# Designing a minibinder against SixA

The surface this binder covers is a loop with both hydrophobic and acidic side chains, together with part of a neighbouring helix. It belongs to the phosphohistidine phosphatase SixA from Gilvimarinus. Every structure and binding effect described here is predicted by computation, not measured.

Target sequence: MRLFILRHGQAEPYRRDDESRELVDAGRGEVKAVISRQAHLMGCPAVWGSPYIRAQQTAVIASEILGVPQGVSHTLAQLTPDASPAALIEELYQSGLETLLIVSHQPLVSHLLDTLCGPSEQHGMNTASLACVDCDVMAADMGRLEWLVHP

Starting binder, 87 residues: SLSSAEKRAEIARLDRENAPLAAEIERLLVPFRAARARFASGEASPAERERAERRMAELKPQLFALYRRLFDNRKRQSEYRREIAQQ

A model of the two together, with the target as the first chain:
Amino acid sequence: MRLFILRHGQAEPYRRDDESRELVDAGRGEVKAVISRQAHLMGCPAVWGSPYIRAQQTAVIASEILGVPQGVSHTLAQLTPDASPAALIEELYQSGLETLLIVSHQPLVSHLLDTLCGPSEQHGMNTASLACVDCDVMAADMGRLEWLVHP
Amino acid sequence: SLSSAEKRAEIARLDRENAPLAAEIERLLVPFRAARARFASGEASPAERERAERRMAELKPQLFALYRRLFDNRKRQSEYRREIAQQ
Repeated sequence: MRLFILRHGQAEPYRRDDESRELVDAGRGEVKAVISRQAHLMGCPAVWGSPYIRAQQTAVIASEILGVPQGVSHTLAQLTPDASPAALIEELYQSGLETLLIVSHQPLVSHLLDTLCGPSEQHGMNTASLACVDCDVMAADMGRLEWLVHP
Repeated sequence: SLSSAEKRAEIARLDRENAPLAAEIERLLVPFRAARARFASGEASPAERERAERRMAELKPQLFALYRRLFDNRKRQSEYRREIAQQ
């Protein structure tokens, strides 16, 4: 599997109703810019997103730019900020997909990079940061980080 | 065709099979992580990097087979749990 990992774009300041925080205009622009810049390397992946509104909005922007006919095909609780990297990896394995874009949050996205590729101080992801991981088997320590770009 | 009791028994059997699979994965990950660290080291010679890369390539088929078996077992357990919940 070739896995693309996108941290949602910049959103409204924190509030108690965290799930409903929306992207701000700057965040929408950064998602458009990073996906457009990398699109020639991404093809037309399936797109999965966290149920959080800002992740769904980010996933929709990405799917439109990449020309994904199905749009966001899955919404997973395993993509939420505090979800287990191990549980997510098992879902990704069971998908059987060749290429996949997931839209998620910190701290999960950096923990996932560490889990797949081994720990590194360079696995930090800003809002709208985008990573490409190549895995022959979608499993812990079996990934190779091909690139990580920031908006 | 399996009863709920038989499905629960199979889930338990797969838990017992999975424990040694997980233990063997962790055992093989030790030399694998060491080789990956050597490969990534800025201080490693080209010859050391090549040996580290070869060592990772030797370990990968075993790790892949163990991970596939573990995750296929867990998929089967998840299917049984869903079937029990629907009865």

On the binder's first helix, L29, F32, R33 and R36 gather around target D141. The second helix lies against target loop residues D136, V137, A139, A140 and M142, and reaches E90, Y93 and Q94 on the target helix. Every swap is made in the binder, and each variant is built from and compared with the current lead, initially the starting design.

## Variant 1: L63S and R68H

Problem: On the second helix, L63 rests against target M142 and R68 against target V137. What happens with serine and histidine in their places?

Solution: The variant ranks far worse, and no reliable binding pose emerges. Loss of nonpolar contact with the loop is a plausible cause, but the two swaps cannot be judged separately.

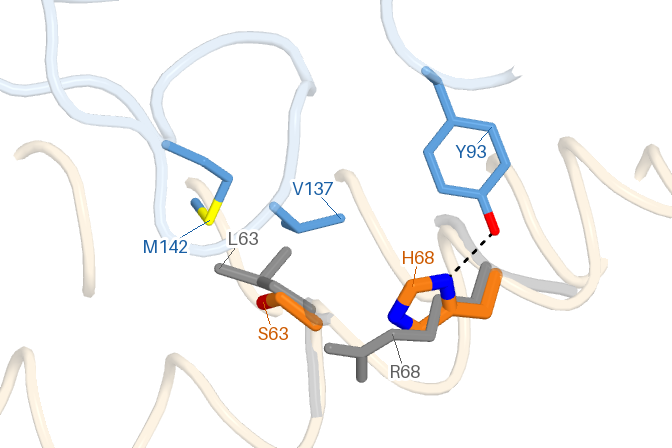
L63S and R68H, with old side chains in gray, new ones in orange, and target Y93, V137 and M142 in blue. Throughout, dashed lines are the polar contacts of just the one model drawn; only those that persist from model to model count as bonds in the text.

## Variant 2: Y67M

Problem: Y67, on the second helix, touches target A139 and M142 and hydrogen bonds to the A140 backbone. How does methionine compare?

Solution: This swap is expected to reduce affinity sharply, and the binder can no longer be placed with confidence. Methionine is hydrophobic, but lacks the ring and hydroxyl that probably fit tyrosine to this loop.

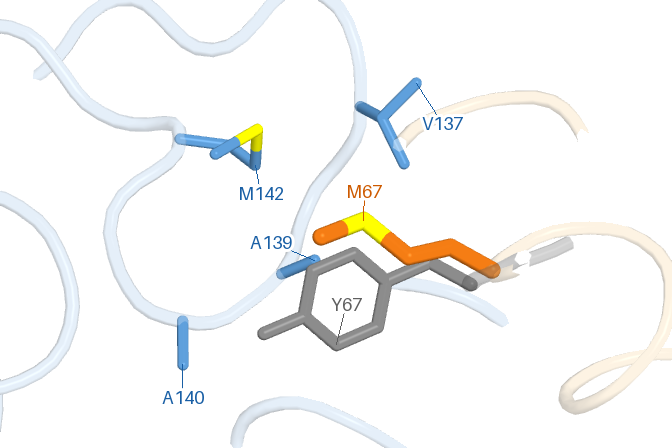
Y67M laid onto the current lead's pose, near target A139, A140 and M142.

## Variant 3: Y67R

Problem: Arginine can also donate hydrogen bonds. What if it replaces Y67 beside the backbone of target A140?

Solution: It ranks far worse, leaving the pose uncertain. A donor alone seems insufficient, and a flexible, charged side chain may sit poorly against target A139 and M142.

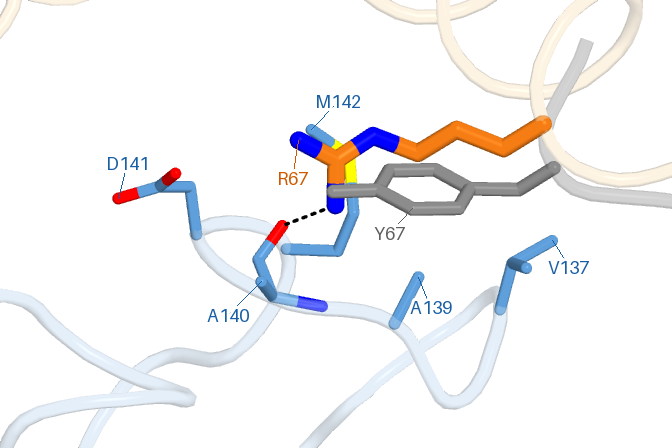
Y67R with target V137, A139, A140, D141 and M142.

## Variant 4: L63I and K75R

Problem: L63 contacts target M142, while K75, further along the second helix, contacts target Q94. What do two conservative swaps do?

Solution: The pair ranks better, and both swaps enter the current lead. I63 still meets M142, and R75 adds a hydrogen bond to its contact with Q94. Arginine's longer reach toward the glutamine amide may explain the gain, although isoleucine could contribute too.

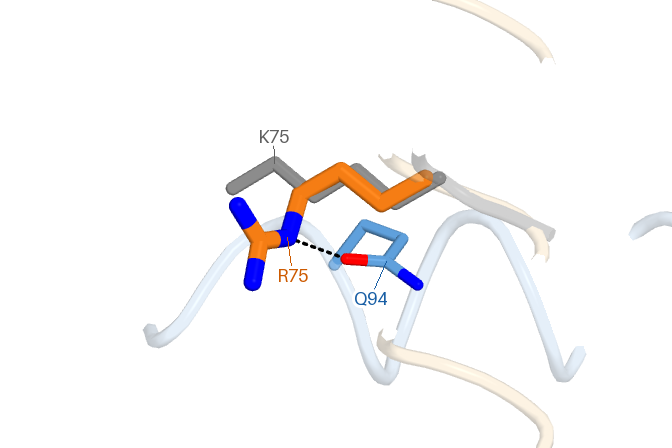
K75R beside target Q94.

## Variant 5: F32G

Problem: F32, on the first helix, leans on target M142. What follows when it becomes glycine?

Solution: Predicted affinity drops steeply, and no dependable pose is found. Removing the side chain probably uncovers M142, and glycine may also loosen the helix.

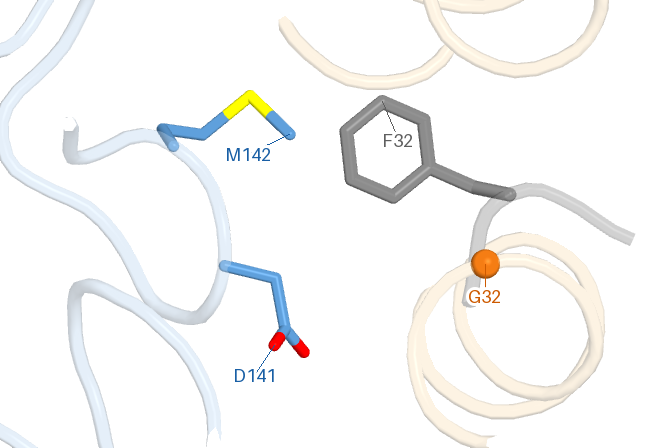
F32G beside target D141 and M142.

## Variant 6: Y67N

Problem: Y67 lies across target A139 and M142 while bonding to the A140 backbone. How does asparagine, a neutral hydrogen bond donor, fare?

Solution: The variant ranks far worse and has no convincing pose. Asparagine is probably too short to reach the same backbone, and it offers little nonpolar surface.

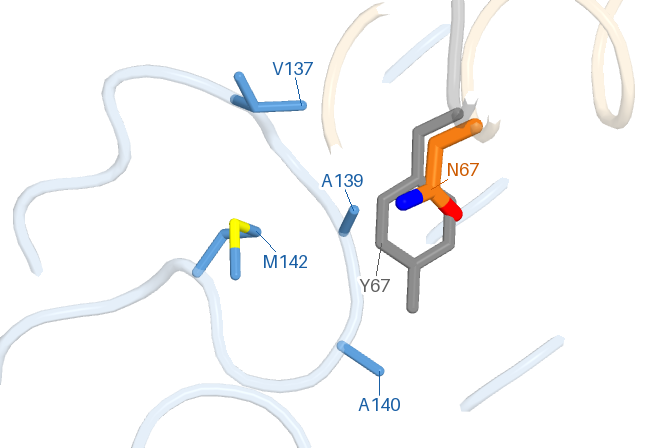
Y67N with target V137, A139, A140 and M142.

## Variant 7: L29F and F32L

Problem: L29 touches target D141, and F32 touches target M142. What if leucine and phenylalanine trade places?

Solution: The exchange is expected to reduce affinity greatly, and the binder's placement becomes unreliable. Its composition is unchanged, so the location of the ring appears to matter, though either swap could be responsible.

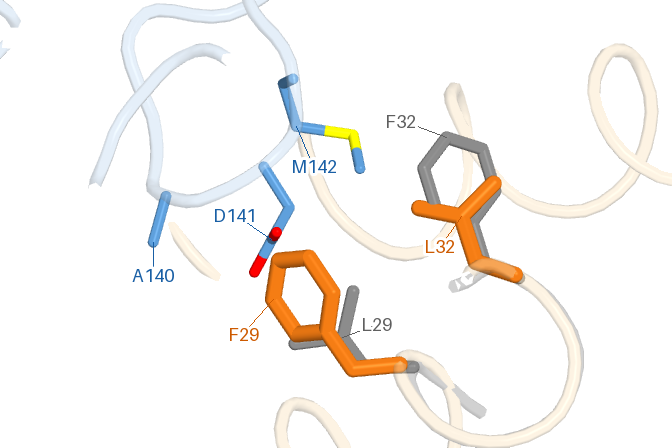
L29F and F32L laid onto the current lead's pose, near target A140, D141 and M142.

## Variant 8: F32L and I63M

Problem: F32 and I63 approach target M142 from different helices. How do two other hydrophobic residues compare?

Solution: They rank worse. M63 keeps contact with M142, but L32 loses it and only grazes target D141. Binder F64 also loses target D136 and M142. Together, the swaps seem to loosen the packing around the target methionine.

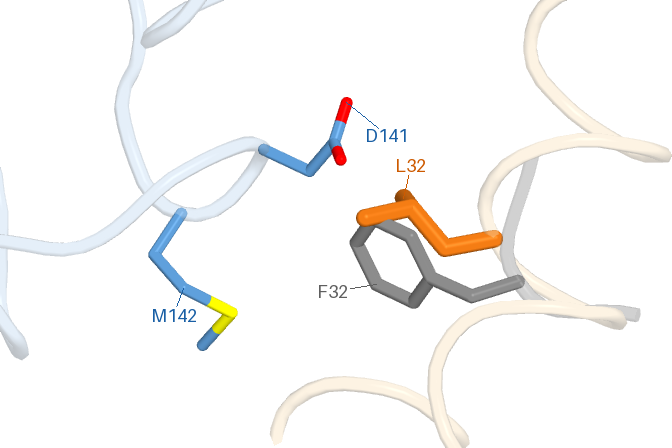
F32L beside target D141 and M142.

## Variant 9: R36E

Problem: R36, on the first helix, lies against target D141, forming a salt bridge and a hydrogen bond to its backbone. What does reversing the charge do?

Solution: A large loss of affinity is predicted, with no trustworthy pose. Glutamate cannot form that salt bridge and probably repels the aspartate.

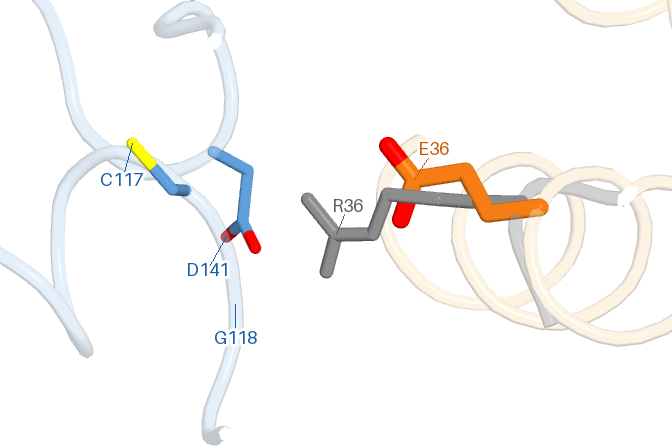
R36E laid onto the current lead's pose, near target C117, G118 and D141.

## Variant 10: F32H

Problem: F32 presents an aromatic ring to target M142. What happens with histidine's ring there?

Solution: This variant ranks far worse, and its pose is unresolved. Histidine is smaller and more polar, which suggests that the position needs a broad hydrophobic face as well as a flat shape.

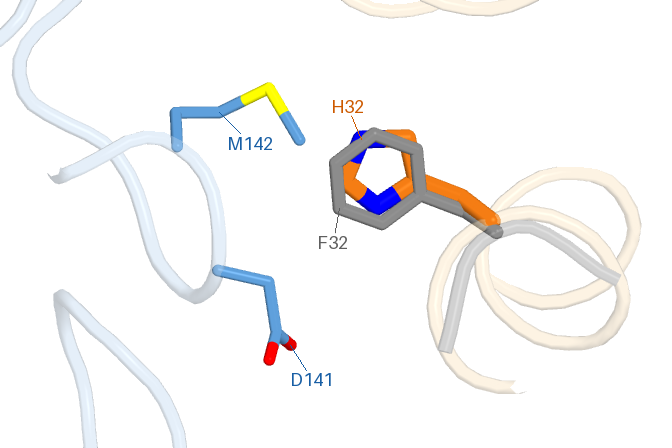
F32H beside target D141 and M142.

## Variant 11: F64V

Problem: F64, on the second helix, touches target D136, V137 and M142. What is the effect of the smaller valine?

Solution: The swap is expected to enhance affinity greatly, and it joins the current lead. V64 touches only V137, but binder K60 now contacts M142 and D136, forming a salt bridge with the latter. The bulky ring may have been keeping lysine away from this acidic partner.

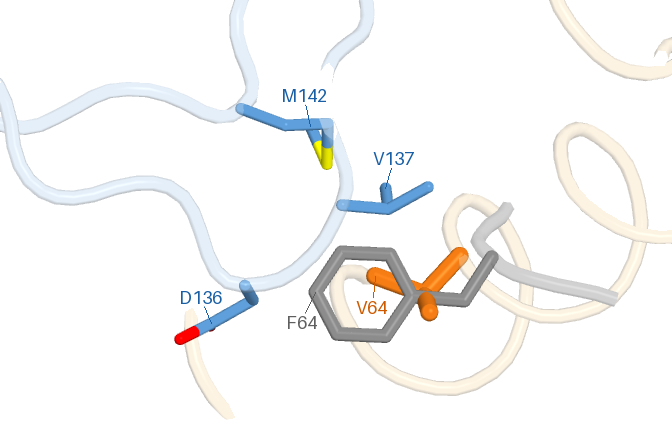
F64V with target D136, V137 and M142.

## Variant 12: Y67W

Problem: In the current lead, Y67 touches target V137, A139 and M142 and bonds to the A140 backbone. What does a larger aromatic residue do?

Solution: Tryptophan ranks worse. It keeps only the A139 contact, and the hydrogen bond disappears. Its ring system probably cannot place a donor where tyrosine holds its hydroxyl.

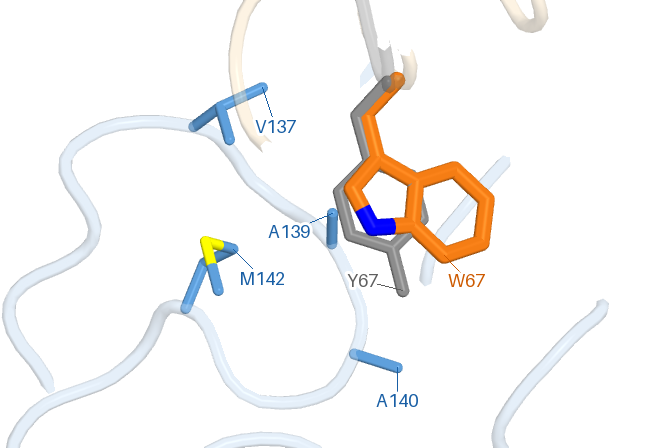
Y67W with target V137, A139, A140 and M142.

## Variant 13: F32M and F71T

Problem: F32 meets target M142. F71, on the second helix, rests on target Y93 and A139 and has a backbone hydrogen bond with Q94. How do methionine and threonine fare?

Solution: The pair ranks far worse, and no clear pose is predicted. Removing both rings probably thins the packing at separate parts of the interface, but each swap's share is unknown.

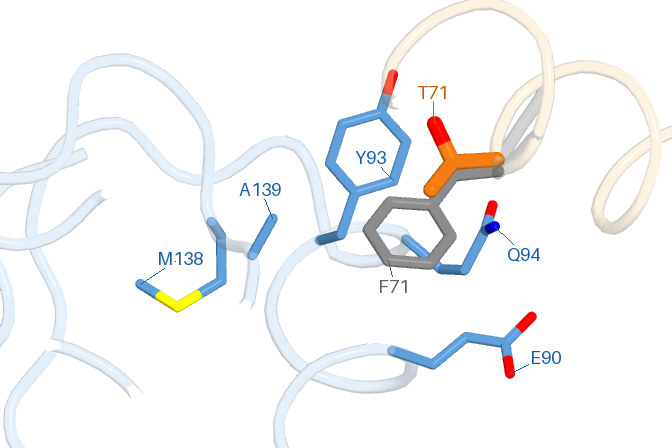
F71T laid onto the current lead's pose, near target E90, Y93, Q94 and A139.

## Variant 14: I63D and F71I

Problem: I63 contacts target M142, and F71 spans target Y93 and A139. What comes of aspartate and isoleucine at these positions?

Solution: Together they are expected to reduce affinity substantially. D63 has no lasting target contact, I71 keeps only Y93, and the binder shifts. Binder R36 now meets target C117 and the G143 backbone, and binder M56 reaches M142. However, R36 loses its salt bridge with target D141, F32 leaves M142, and K60 no longer rests against target D136. A charge beside the hydrophobic methionine may drive the shift, though F71I could also play a part.

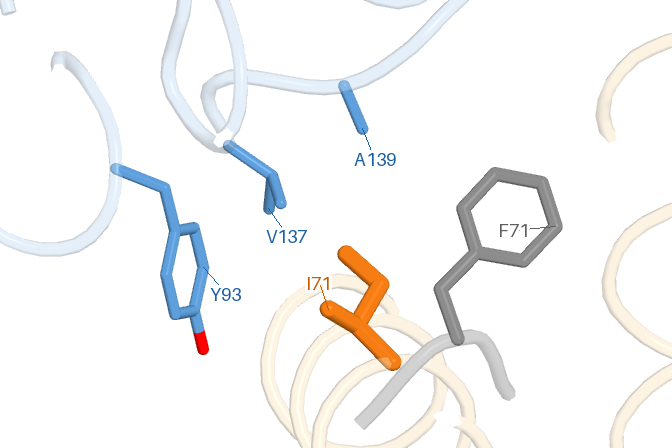
F71I with the earlier binder laid onto the new pose, near target Y93, V137 and A139.

## Variant 15: D72Y

Problem: D72, on the second helix, hydrogen bonds to target Y93. What if it becomes a tyrosine itself?

Solution: The variant ranks far worse and lacks a reliable pose. The swap removes a compact hydrogen bond acceptor, and the new ring may crowd Y93.

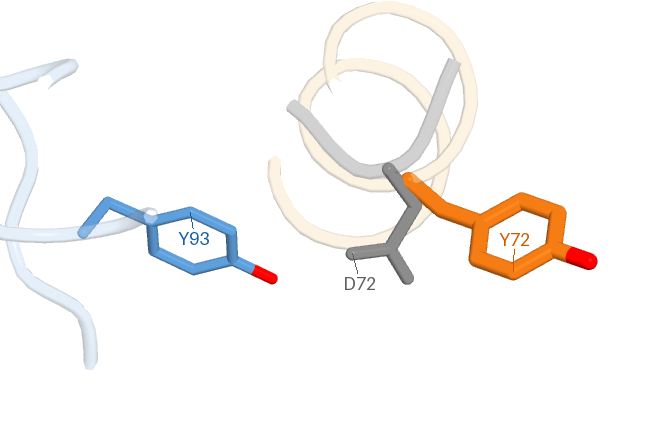
D72Y laid onto the current lead's pose, beside target Y93.

## Variant 16: R36K

Problem: R36 holds target D141 through packing, a salt bridge and a bond to its backbone. How does lysine, with the same charge, compare?

Solution: Lysine is expected to reduce affinity sharply. Only the hydrogen bond to the backbone remains. Arginine's broad guanidinium group can probably engage the backbone and the carboxylate together, which lysine's amine does not manage here.

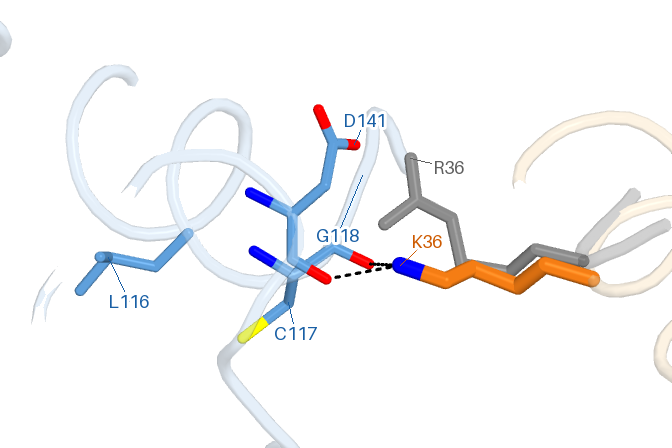
R36K with target L116, C117, G118 and D141.

## Variant 17: D72E

Problem: D72 offers a carboxylate to target Y93. What happens when the side chain grows by one carbon?

Solution: It ranks worse. E72 makes no persistent contact with the target. Since the charge is unchanged, the hydrogen bond seems to depend on aspartate's shorter reach.

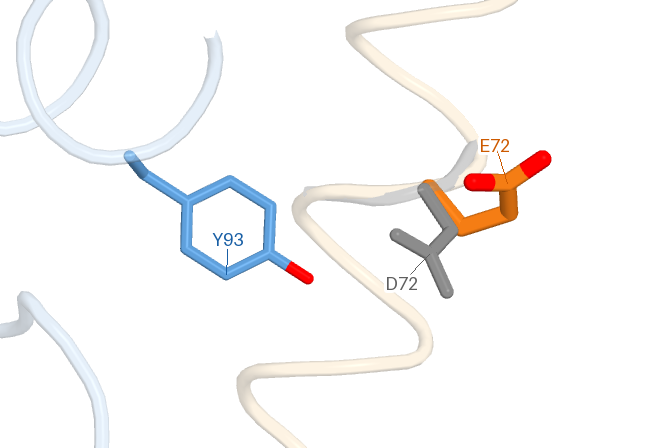
D72E beside target Y93.

## Variant 18: A65P

Problem: A65 sits in the second helix and has no sustained contact with the target. What does proline do there?

Solution: The variant ranks better and becomes the current lead. P65 also stays off the target, but binder R68 gains a backbone hydrogen bond with target Y93, while binder K60 loses contact with target M142. Proline often bends a helix and may adjust this one favorably, though the contacts do not establish the cause.

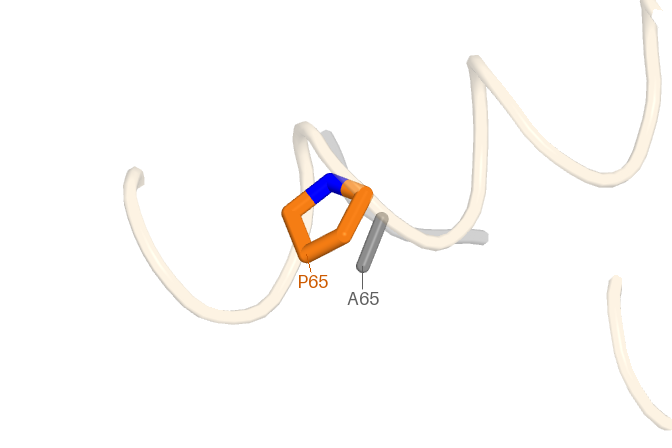
A65P, with no target residue close enough to be drawn.

## Variant 19: F71L

Problem: F71 now touches target E90, Y93 and A139 and keeps its backbone hydrogen bond with Q94. How does leucine compare?

Solution: Predicted affinity is about the same, and the current lead keeps F71. L71 contacts only Y93. Hydrophobic contact with that ring may supply much of what is needed, but the contacts do not explain why losing the rest costs so little.

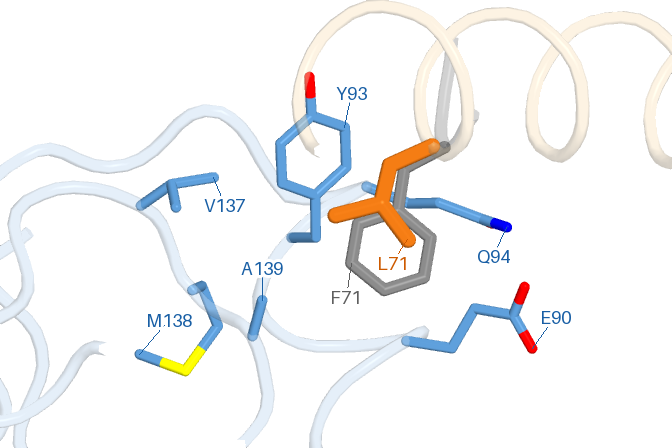
F71L with target E90, Y93, Q94 and A139.

## The final design

The best design carries L63I, F64V, A65P and K75R. It ranks far better than the start, and its interface is predicted with confidence.

Final sequence: SLSSAEKRAEIARLDRENAPLAAEIERLLVPFRAARARFASGEASPAERERAERRMAELKPQIVPLYRRLFDNRRRQSEYRREIAQQ

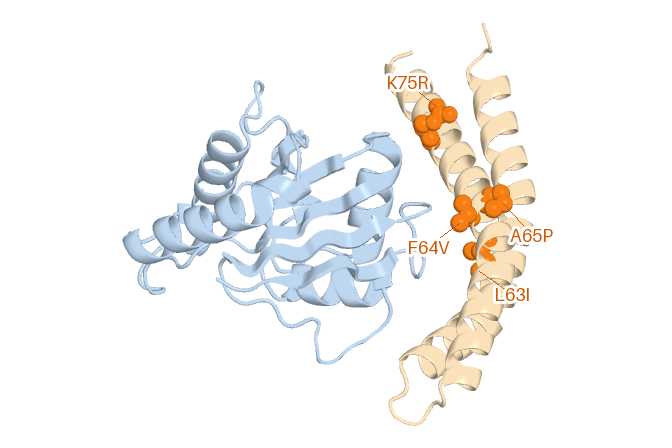
The final complex, with the target in pale blue, the binder in pale orange and the side chains that differ from the start as orange spheres.

## What this target wants from a binder

The predictions favor a binder that surrounds target M142 with hydrophobic side chains and meets the nearby aspartates with positive charges. Binder F32, I63 and Y67 supply the packing. Tyrosine at 67 also bonds to the target A140 backbone, and it outranks methionine, arginine, asparagine and tryptophan. Binder R33 and R36 pair with target D141, and even lysine is a poor substitute at 36. At 64, valine is favored over phenylalanine, apparently because it lets binder K60 reach target D136.

Against the target helix, the predictions favor phenylalanine or leucine at 71 and a short aspartate at 72, both facing target Y93. Binder R74 pairs with target E90, and R75 meets target Q94, although R75 ranks better only as tested alongside I63. Proline at 65 seems to help indirectly, an effect that may be specific to this scaffold.

The changes to avoid are a smaller or more polar residue at 32, any of the tested replacements at 36 and 67, and a longer or bulkier side chain at 72. Polar residues at 63 also look unfavorable, though that evidence comes only from paired swaps.